Designing a minibinder against a rhodanese-related sulfurtransferase

The target was a rhodanese-related sulfurtransferase from Gammaproteobacteria.

Target sequence: MDVNQKYRCPAIALLLTIAFLALPHPAHSNYYSVAPDPGDLLQFNGVLVDIREPYEWQQTGIVEGSKTITYRHTEDFIEHLEPHLNQELRPIALICRTGNRTRQAAHLLSQKVDAPVINIEGGIFRLMHLGYRPVPYQDEEP

Starting binder sequence: MLTYSDKLDFLYFMIYHKDEEELKKYFPDIDFESEDLAEELKKISEETIEKLLSFGFDEFYEKYLQ

Structure prediction before any mutation:
């Protein structure tokens, strides 16, 4: 019958109830676009990845807790992403500047991974317009 | 003046929102199907970028940058 997914799940305590895992998928992308408030994003219990270029991380900062992995090619991105995944099938949320790059990246990535893939609509710019102040980016290696 | 990030985001916007066949007709030198659009953008002349902006930048700006 109809998919009865109620995704006002404030926490990811019920990963097995996420609609993307239960739905028959067409041969196309199965990512989701969401436009969360900053507070909801900071409570996200998954892997948040900022896919922008390094100079952009320096210019604006990043959303607190973000992994920083520039998206160029999907296979290379997955290789860099894997160390941040664990044995749990946690959702992967992608954020960029305006949501346009992550729309394409989420489409491509969702074809290659089993975890739910989420595009953060509007990107970090939308969050900043809502009053969020990114944290400074610090390169882990000199 | 437009930043590199503005131009890159706009290129992704155009590919998603516009007819690919029409884009190829007016911009045959741009590989809209490239998997590395950041590298493609670096190859595009400033003259070509200005022409591309006329196809939809106002809509993009109002939606994402203002």
């Amino acid at each position: 019958m109809d998919v009865n997914q109620k995704y006002r799940c404030p926490a990811i305590a019920l990963l097995l109830t996420i609609a993307f895992l239960a739905l028959p998928h067409p041969a196309h992308s199965n990512y989701y676009s969401v436009a969360p408030d900053p507070g909801d994003l900071l409570q996200f219990n998954g892997v948040l990845v900022d896919i922008r270029e390094p100079y952009e991380w320096q210019q604006t900062g990043i959303v607190e807790g973000s992994k920083t992995i520039t998206y160029r090619h999907t296979e290379d991105f997955i290789e860099h992403l894997e160390p941040h995944l664990n044995q749990e099938l946690r959702p992967i949320a992608l954020i960029c500047r305006t949501g346009n790059r992550t729309r394409q990246a989420a489409h491509l990535l969702s074809q290659k991974v089993d975890a739910p893939v989420i595009n953060i609509e509007g990107g970090i710019f939308r969050l900043m317009h809502l009053g969020y102040r990114p944290v400074p980016y610090q390169d882990e290696e000199p | 003046m437009l930043t590199y990030s503005d131009k890159l985001d706009f290129l992704y916007f155009m590919i998603y929102h516009k007819d690919e066949e029409e884009l190829k007709k007016y911009f045959p030198d741009i590989d809209f199907e490239s998997e590395d659009l950041a590298e493609e953008l670096k190859k595009i002349s400033e003259e070509t970028i200005e022409k591309l902006l006329s196809f939809g930048f106002d809509e993009f700006y109002e939606k994402y940058l203002q």

All structures and outcomes here came from computation, and none was measured in an experiment.

1. The binder substitution S5→D gave a far poorer predicted binder than the start, which remained the working design. S5, on the first helix, had hydrogen-bonded to target Y55 and E56 and lain against target R97, with a backbone hydrogen bond there too. The variant could not be placed reliably, but a larger, negatively charged side chain probably suited the space beside acidic E56 poorly.

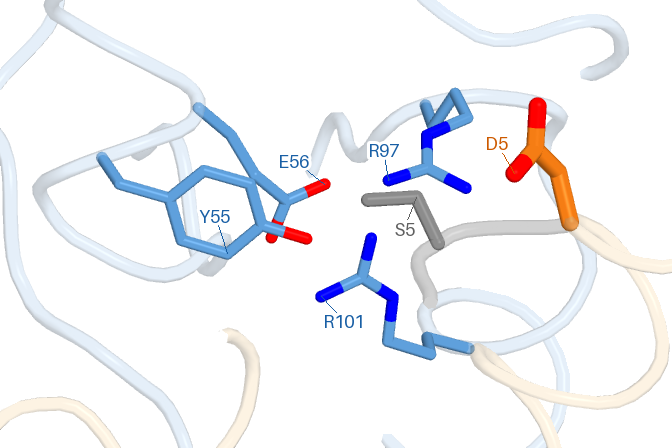
S5→D near target Y55, E56, R97 and R101, with the old side chain gray, the new one orange and target residues blue. Throughout, dashed lines are the polar contacts of just the one model drawn; the text follows the consensus of the predictions, so the two can differ.

2. H17→Y underperformed in silico by a wide margin and was dropped. Binder H17, on the first helix, had only grazed target R103, and the variant had no dependable binding position. The larger ring may have been hard to accommodate, though so faint a contact did not explain the loss.

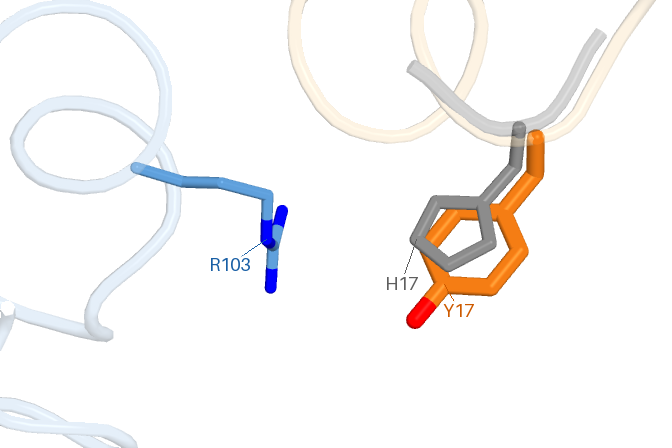
H17→Y overlaid on the earlier pose, beside target R103.

3. With L8→M, the design was predicted to bind much more weakly, so leucine stayed. Binder L8 had rested against target R101, and where methionine would sit was uncertain. Arginine offers a nonpolar stretch below its charged tip, which a branched leucine may have covered better than a flexible methionine.

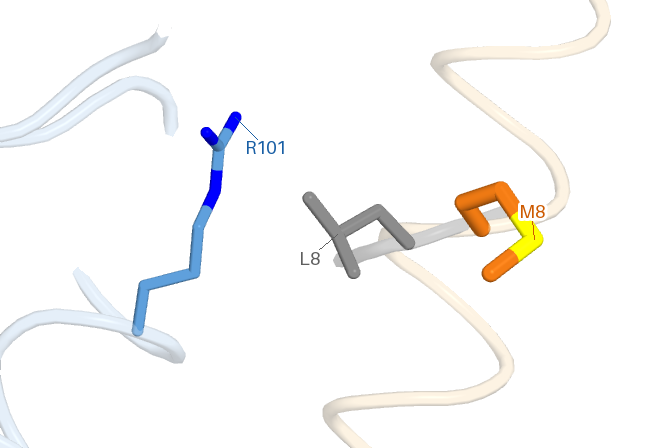
L8→M overlaid on the earlier pose, beside target R101.

4. Y4→K + K18→F + A38→D came out far behind in the prediction and was discarded. Binder Y4 had brushed target Y55, while K18 in a loop and A38 in the third helix had no lasting target contact. No trustworthy complex emerged, and the loss could not be assigned to one substitution.

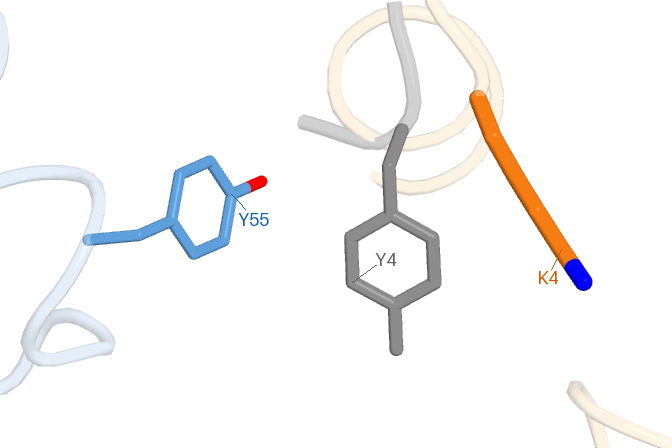
Y4→K superimposed on the earlier pose, with target Y55.

5. Y4→M + F13→V + Y16→E was a much poorer predicted binder, leaving the working design unchanged. On the binder's first helix, Y16 had leaned on target R103, while Y4 and F13 had lightly touched target Y55 and N100, respectively. The variant's placement was unresolved. Removing three aromatic rings may have cost packing that a possible attraction between glutamate and R103 could not replace.

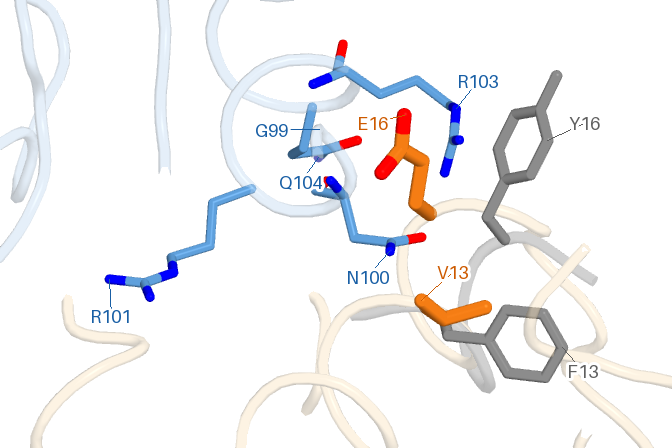
Y16→E and F13→V overlaid on the earlier pose, near target N100, R101, R103 and Q104.

6. M1→Q + S34→Y + D36→S strongly underperformed in silico and was set aside. All three positions lay in binder loops, and only D36 had reached the target, just skimming H73. With no reliable model of the new complex, these sparse contacts left the result unexplained.

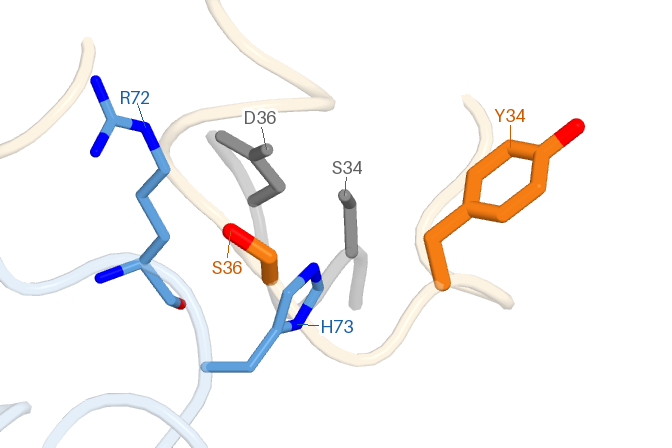
S34→Y and D36→S on the earlier pose, with target R72 and H73.

7. After Y26→E, predicted binding was far weaker, and tyrosine was retained. Y26 sat in the binder's second helix without a persistent target contact, so the interface offered no explanation. The variant found no convincing position, perhaps because a charge in place of a ring disturbed the binder's own fold.

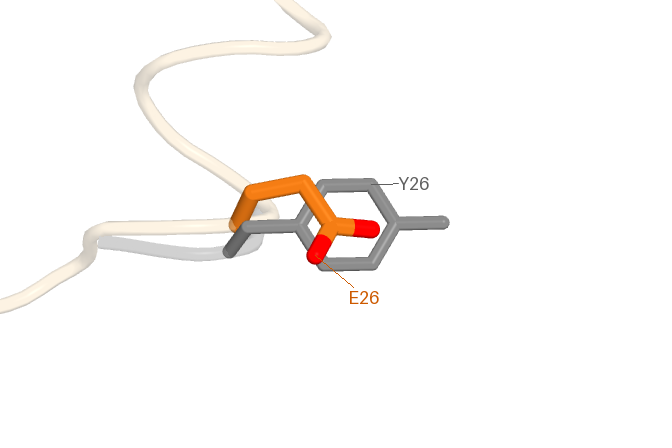
Y26→E overlaid on the earlier pose, with no target residue close enough to draw.

8. The prediction put Y4→A + F13→Q + F60→M far behind, and it was not kept. Binder Y4 had grazed target Y55, while F13 and the fifth helix's F60 had both just reached target N100. The new contacts were uncertain. These rings may have helped shape the binding face, but their separate roles were not isolated.

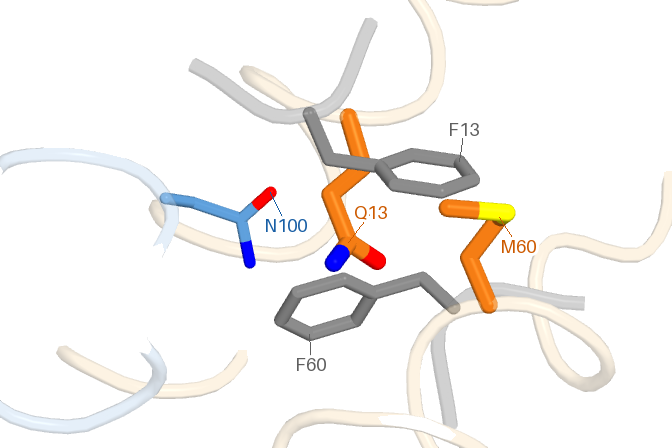
F13→Q and F60→M superimposed on the earlier pose, beside target N100.

9. S5→W + L8→W + Y12→E was predicted to bind much more weakly and was rejected. Binder S5 had hydrogen-bonded to target Y55 and E56, L8 had met target R101, and Y12 had lain across target N100, R101 and Q104. No dependable arrangement replaced these contacts. Crowding by two tryptophans and loss of the broad tyrosine surface were both plausible causes.

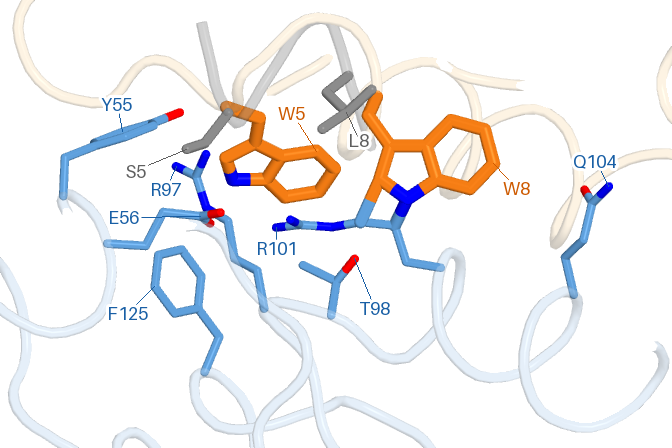
S5→W and L8→W among target residues including Y55, E56, R97 and R101.

10. E21→K + E35→K + I49→W made a far poorer predicted binder and went no further. Binder loop residue E35 had lightly touched target R72 and H73, whereas E21 and I49, in the second and fourth helices, had no stable target partners. The variant's position was unclear. Lysine near R72 might have been repelled, or tryptophan might have strained the binder's fold.

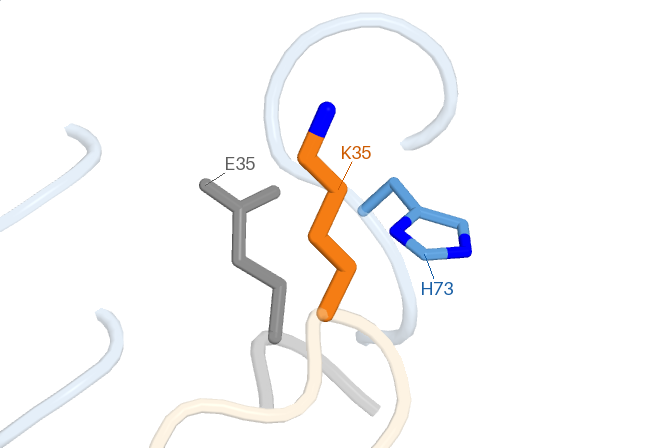
E35→K overlaid on the earlier pose, next to target H73.

11. S5→E + Y16→N + Q66→K came out far behind in the prediction, so the start remained the working design. Binder Y16 had rested on target R103, and terminal Q66 had brushed target H129. No reliable new contacts emerged. As in step 1, an acid replaced binder S5 beside target E56, which made that substitution a likely but unproven cause.

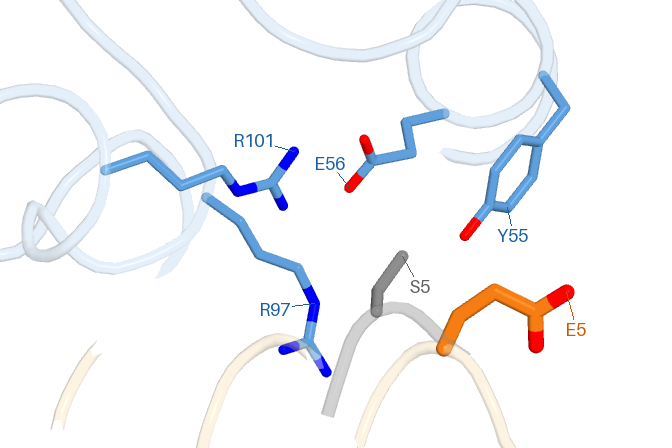
S5→E on the earlier pose, with target Y55, E56, R97 and R101.

12. F13→Y outperformed the start in silico by a large margin and became the working design. This first-helix position only grazed target N100, both before and after, so its own contacts did not explain the gain. Tyrosine preserved the ring, unlike the valine and glutamine tried earlier, and its added hydroxyl may have suited the polar surroundings.

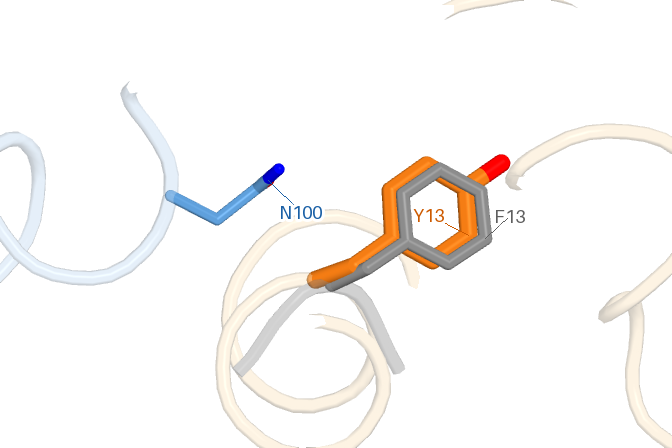
F13→Y beside target N100.

13. D6→N + Y12→Q + Y64→M was predicted to bind far more weakly than the new working design and was dropped. Binder D6 had formed a salt bridge with target R97, and Y12 had covered target N100, R101 and Q104. Binder Y64, on the fifth helix, had pressed against target T98 and N100 and hydrogen-bonded to R103. The variant could not be positioned with confidence, and losing the charge or either ring could have contributed.

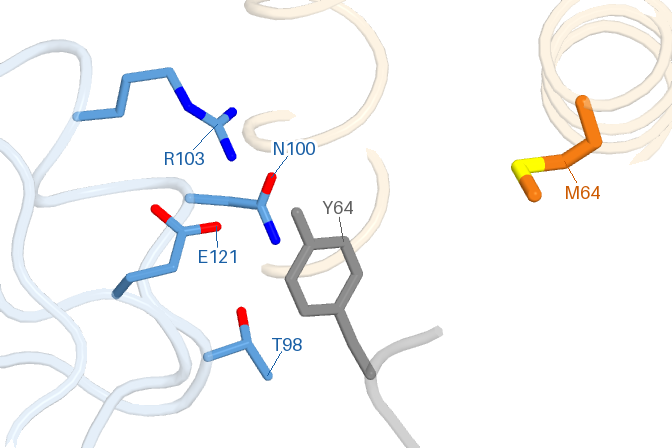
Y64→M overlaid on the earlier pose, near target T98, N100, R103 and E121.

14. Y12→T alone underperformed heavily in silico, so tyrosine stayed. The binder's ring had spanned target N100, R101 and Q104, and no credible complex was obtained without it. A short, branched threonine probably could not cover that surface, a reading consistent with the losses when glutamate or glutamine stood here in combined substitutions.

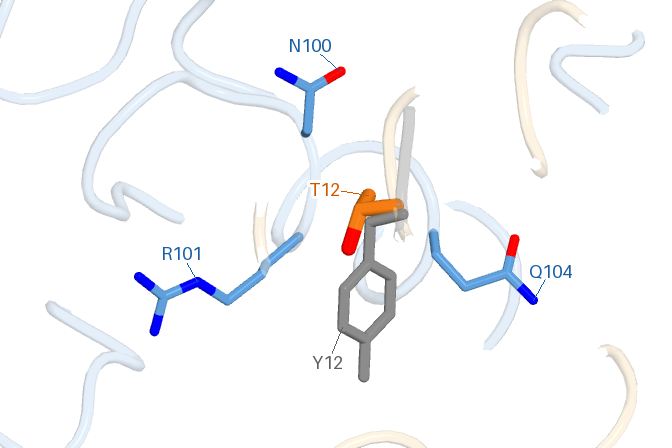
Y12→T superimposed on the earlier pose, with target N100, R101 and Q104.

15. Y16→V + E35→H + F60→Y was a much poorer predicted binder and was not carried forward. In the working design, binder E35 had lain against target H73 and L108 and hydrogen-bonded to T74, including its backbone. Binder Y16 had met target R103, and F60 had skimmed target N100. The new arrangement was uncertain. Histidine may have disrupted the loop's hydrogen bonds, but the other substitutions could also have mattered.

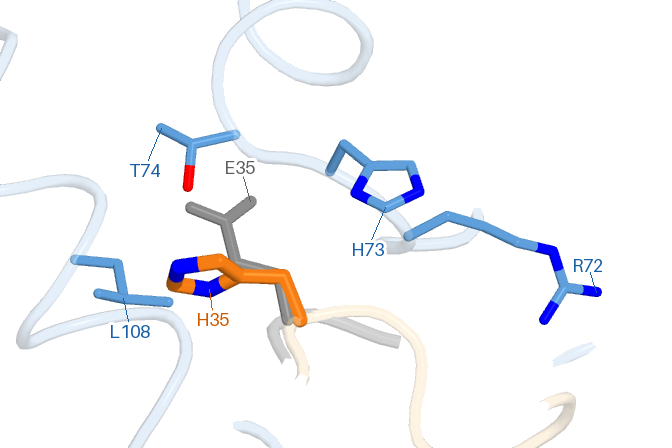
E35→H on the earlier pose, among target R72, H73, T74 and L108.

16. D36→E fell far behind in the prediction, and aspartate was kept. Binder loop residue D36 had formed a salt bridge with target R72 in the working design, while the variant had no well-defined placement. Glutamate carries the same charge with one more methylene group, so reach or local loop shape seemed to matter beyond charge.

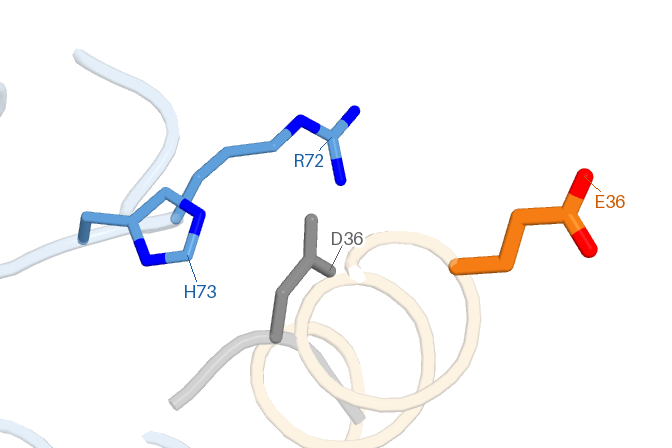
D36→E overlaid on the earlier pose, beside target R72 and H73.

17. D9→W + I15→S + Y64→N was predicted to bind much more weakly and was discarded. Binder D9 had made salt bridges with target R97 and R101 and a hydrogen bond to T98. Binder Y64 had engaged target T98, N100 and R103, while I15 had no regular target partner. The complex was unresolved. Replacing a small acid between two arginines with a bulky neutral ring was a plausible cause, though it was not tested alone.

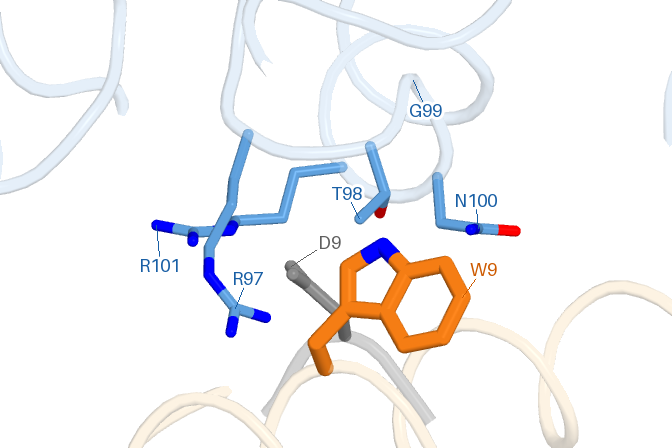
D9→W superimposed on the earlier pose, near target R97, T98, N100 and R101.

18. Y16→N + H17→N + Q66→K came out ahead in the prediction and became the working design. Binder N16 still lay against target R103, as tyrosine had, and added a hydrogen bond to the backbone of target N100. Binder N17 lightly touched target N100 as well as R103. Where Q66 had only brushed target H129, binder K66 made a backbone hydrogen bond, so its charge was not clearly responsible. Elsewhere, binder D9 lost its hydrogen bond to target T98. The new bonds may have outweighed that loss, but no single substitution could be credited. Two of the three had also appeared in step 11, which strengthened the suspicion against S5→E, although positions 13 and 17 differed too.

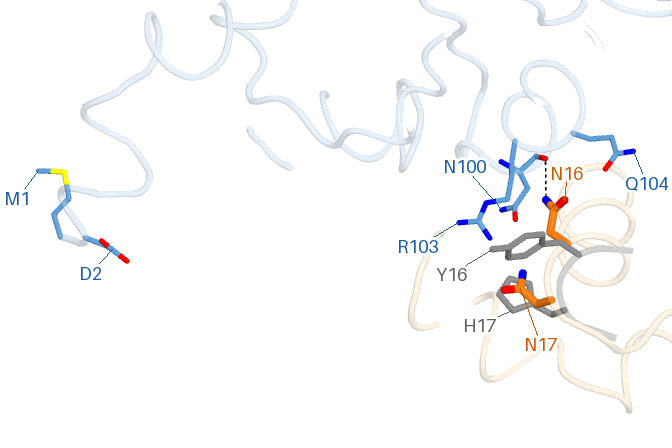
Y16→N and H17→N with target residues including N100, R103 and Q104.

The best design overall was that of step 18, which carried F13→Y + Y16→N + H17→N + Q66→K. It was a far better predicted binder than the start, and its interface was modelled with confidence.

Final binder sequence: MLTYSDKLDFLYYMINNKDEEELKKYFPDIDFESEDLAEELKKISEETIEKLLSFGFDEFYEKYLK

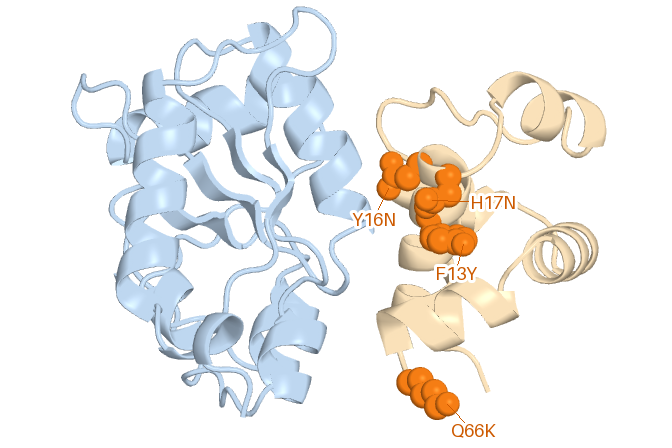
The whole final complex, with the target pale blue, the binder pale orange and side chains that differ from the start as orange spheres.

The predictions favored a binder whose first helix matched the target's arginine-rich stretch from R97 to Q104. That meant a small hydrogen-bonding serine at binder position 5 beside target Y55 and E56, and aspartates at 6 and 9 to pair with target R97 and, for D9, R101. Leucine at 8 and a broad tyrosine ring at 12 supplied packing around target R101. Tyrosine at 13, near target N100, was the only gain traced to a single substitution. Asparagines at 16 and 17 and lysine at 66 were favored as a group.

Beyond that helix, the favored design kept binder Y64 against target T98 and N100, nonpolar L65 against target F125, and an acidic loop, with E35 and D36, near target R72 and H73. The predictions argued against an acid at binder position 5, methionine at 8, loss of the ring at 12 and tyrosine at 17. They also gave reason for caution with seemingly mild or distant substitutions, since D36→E and Y26→E each sharply weakened predicted binding.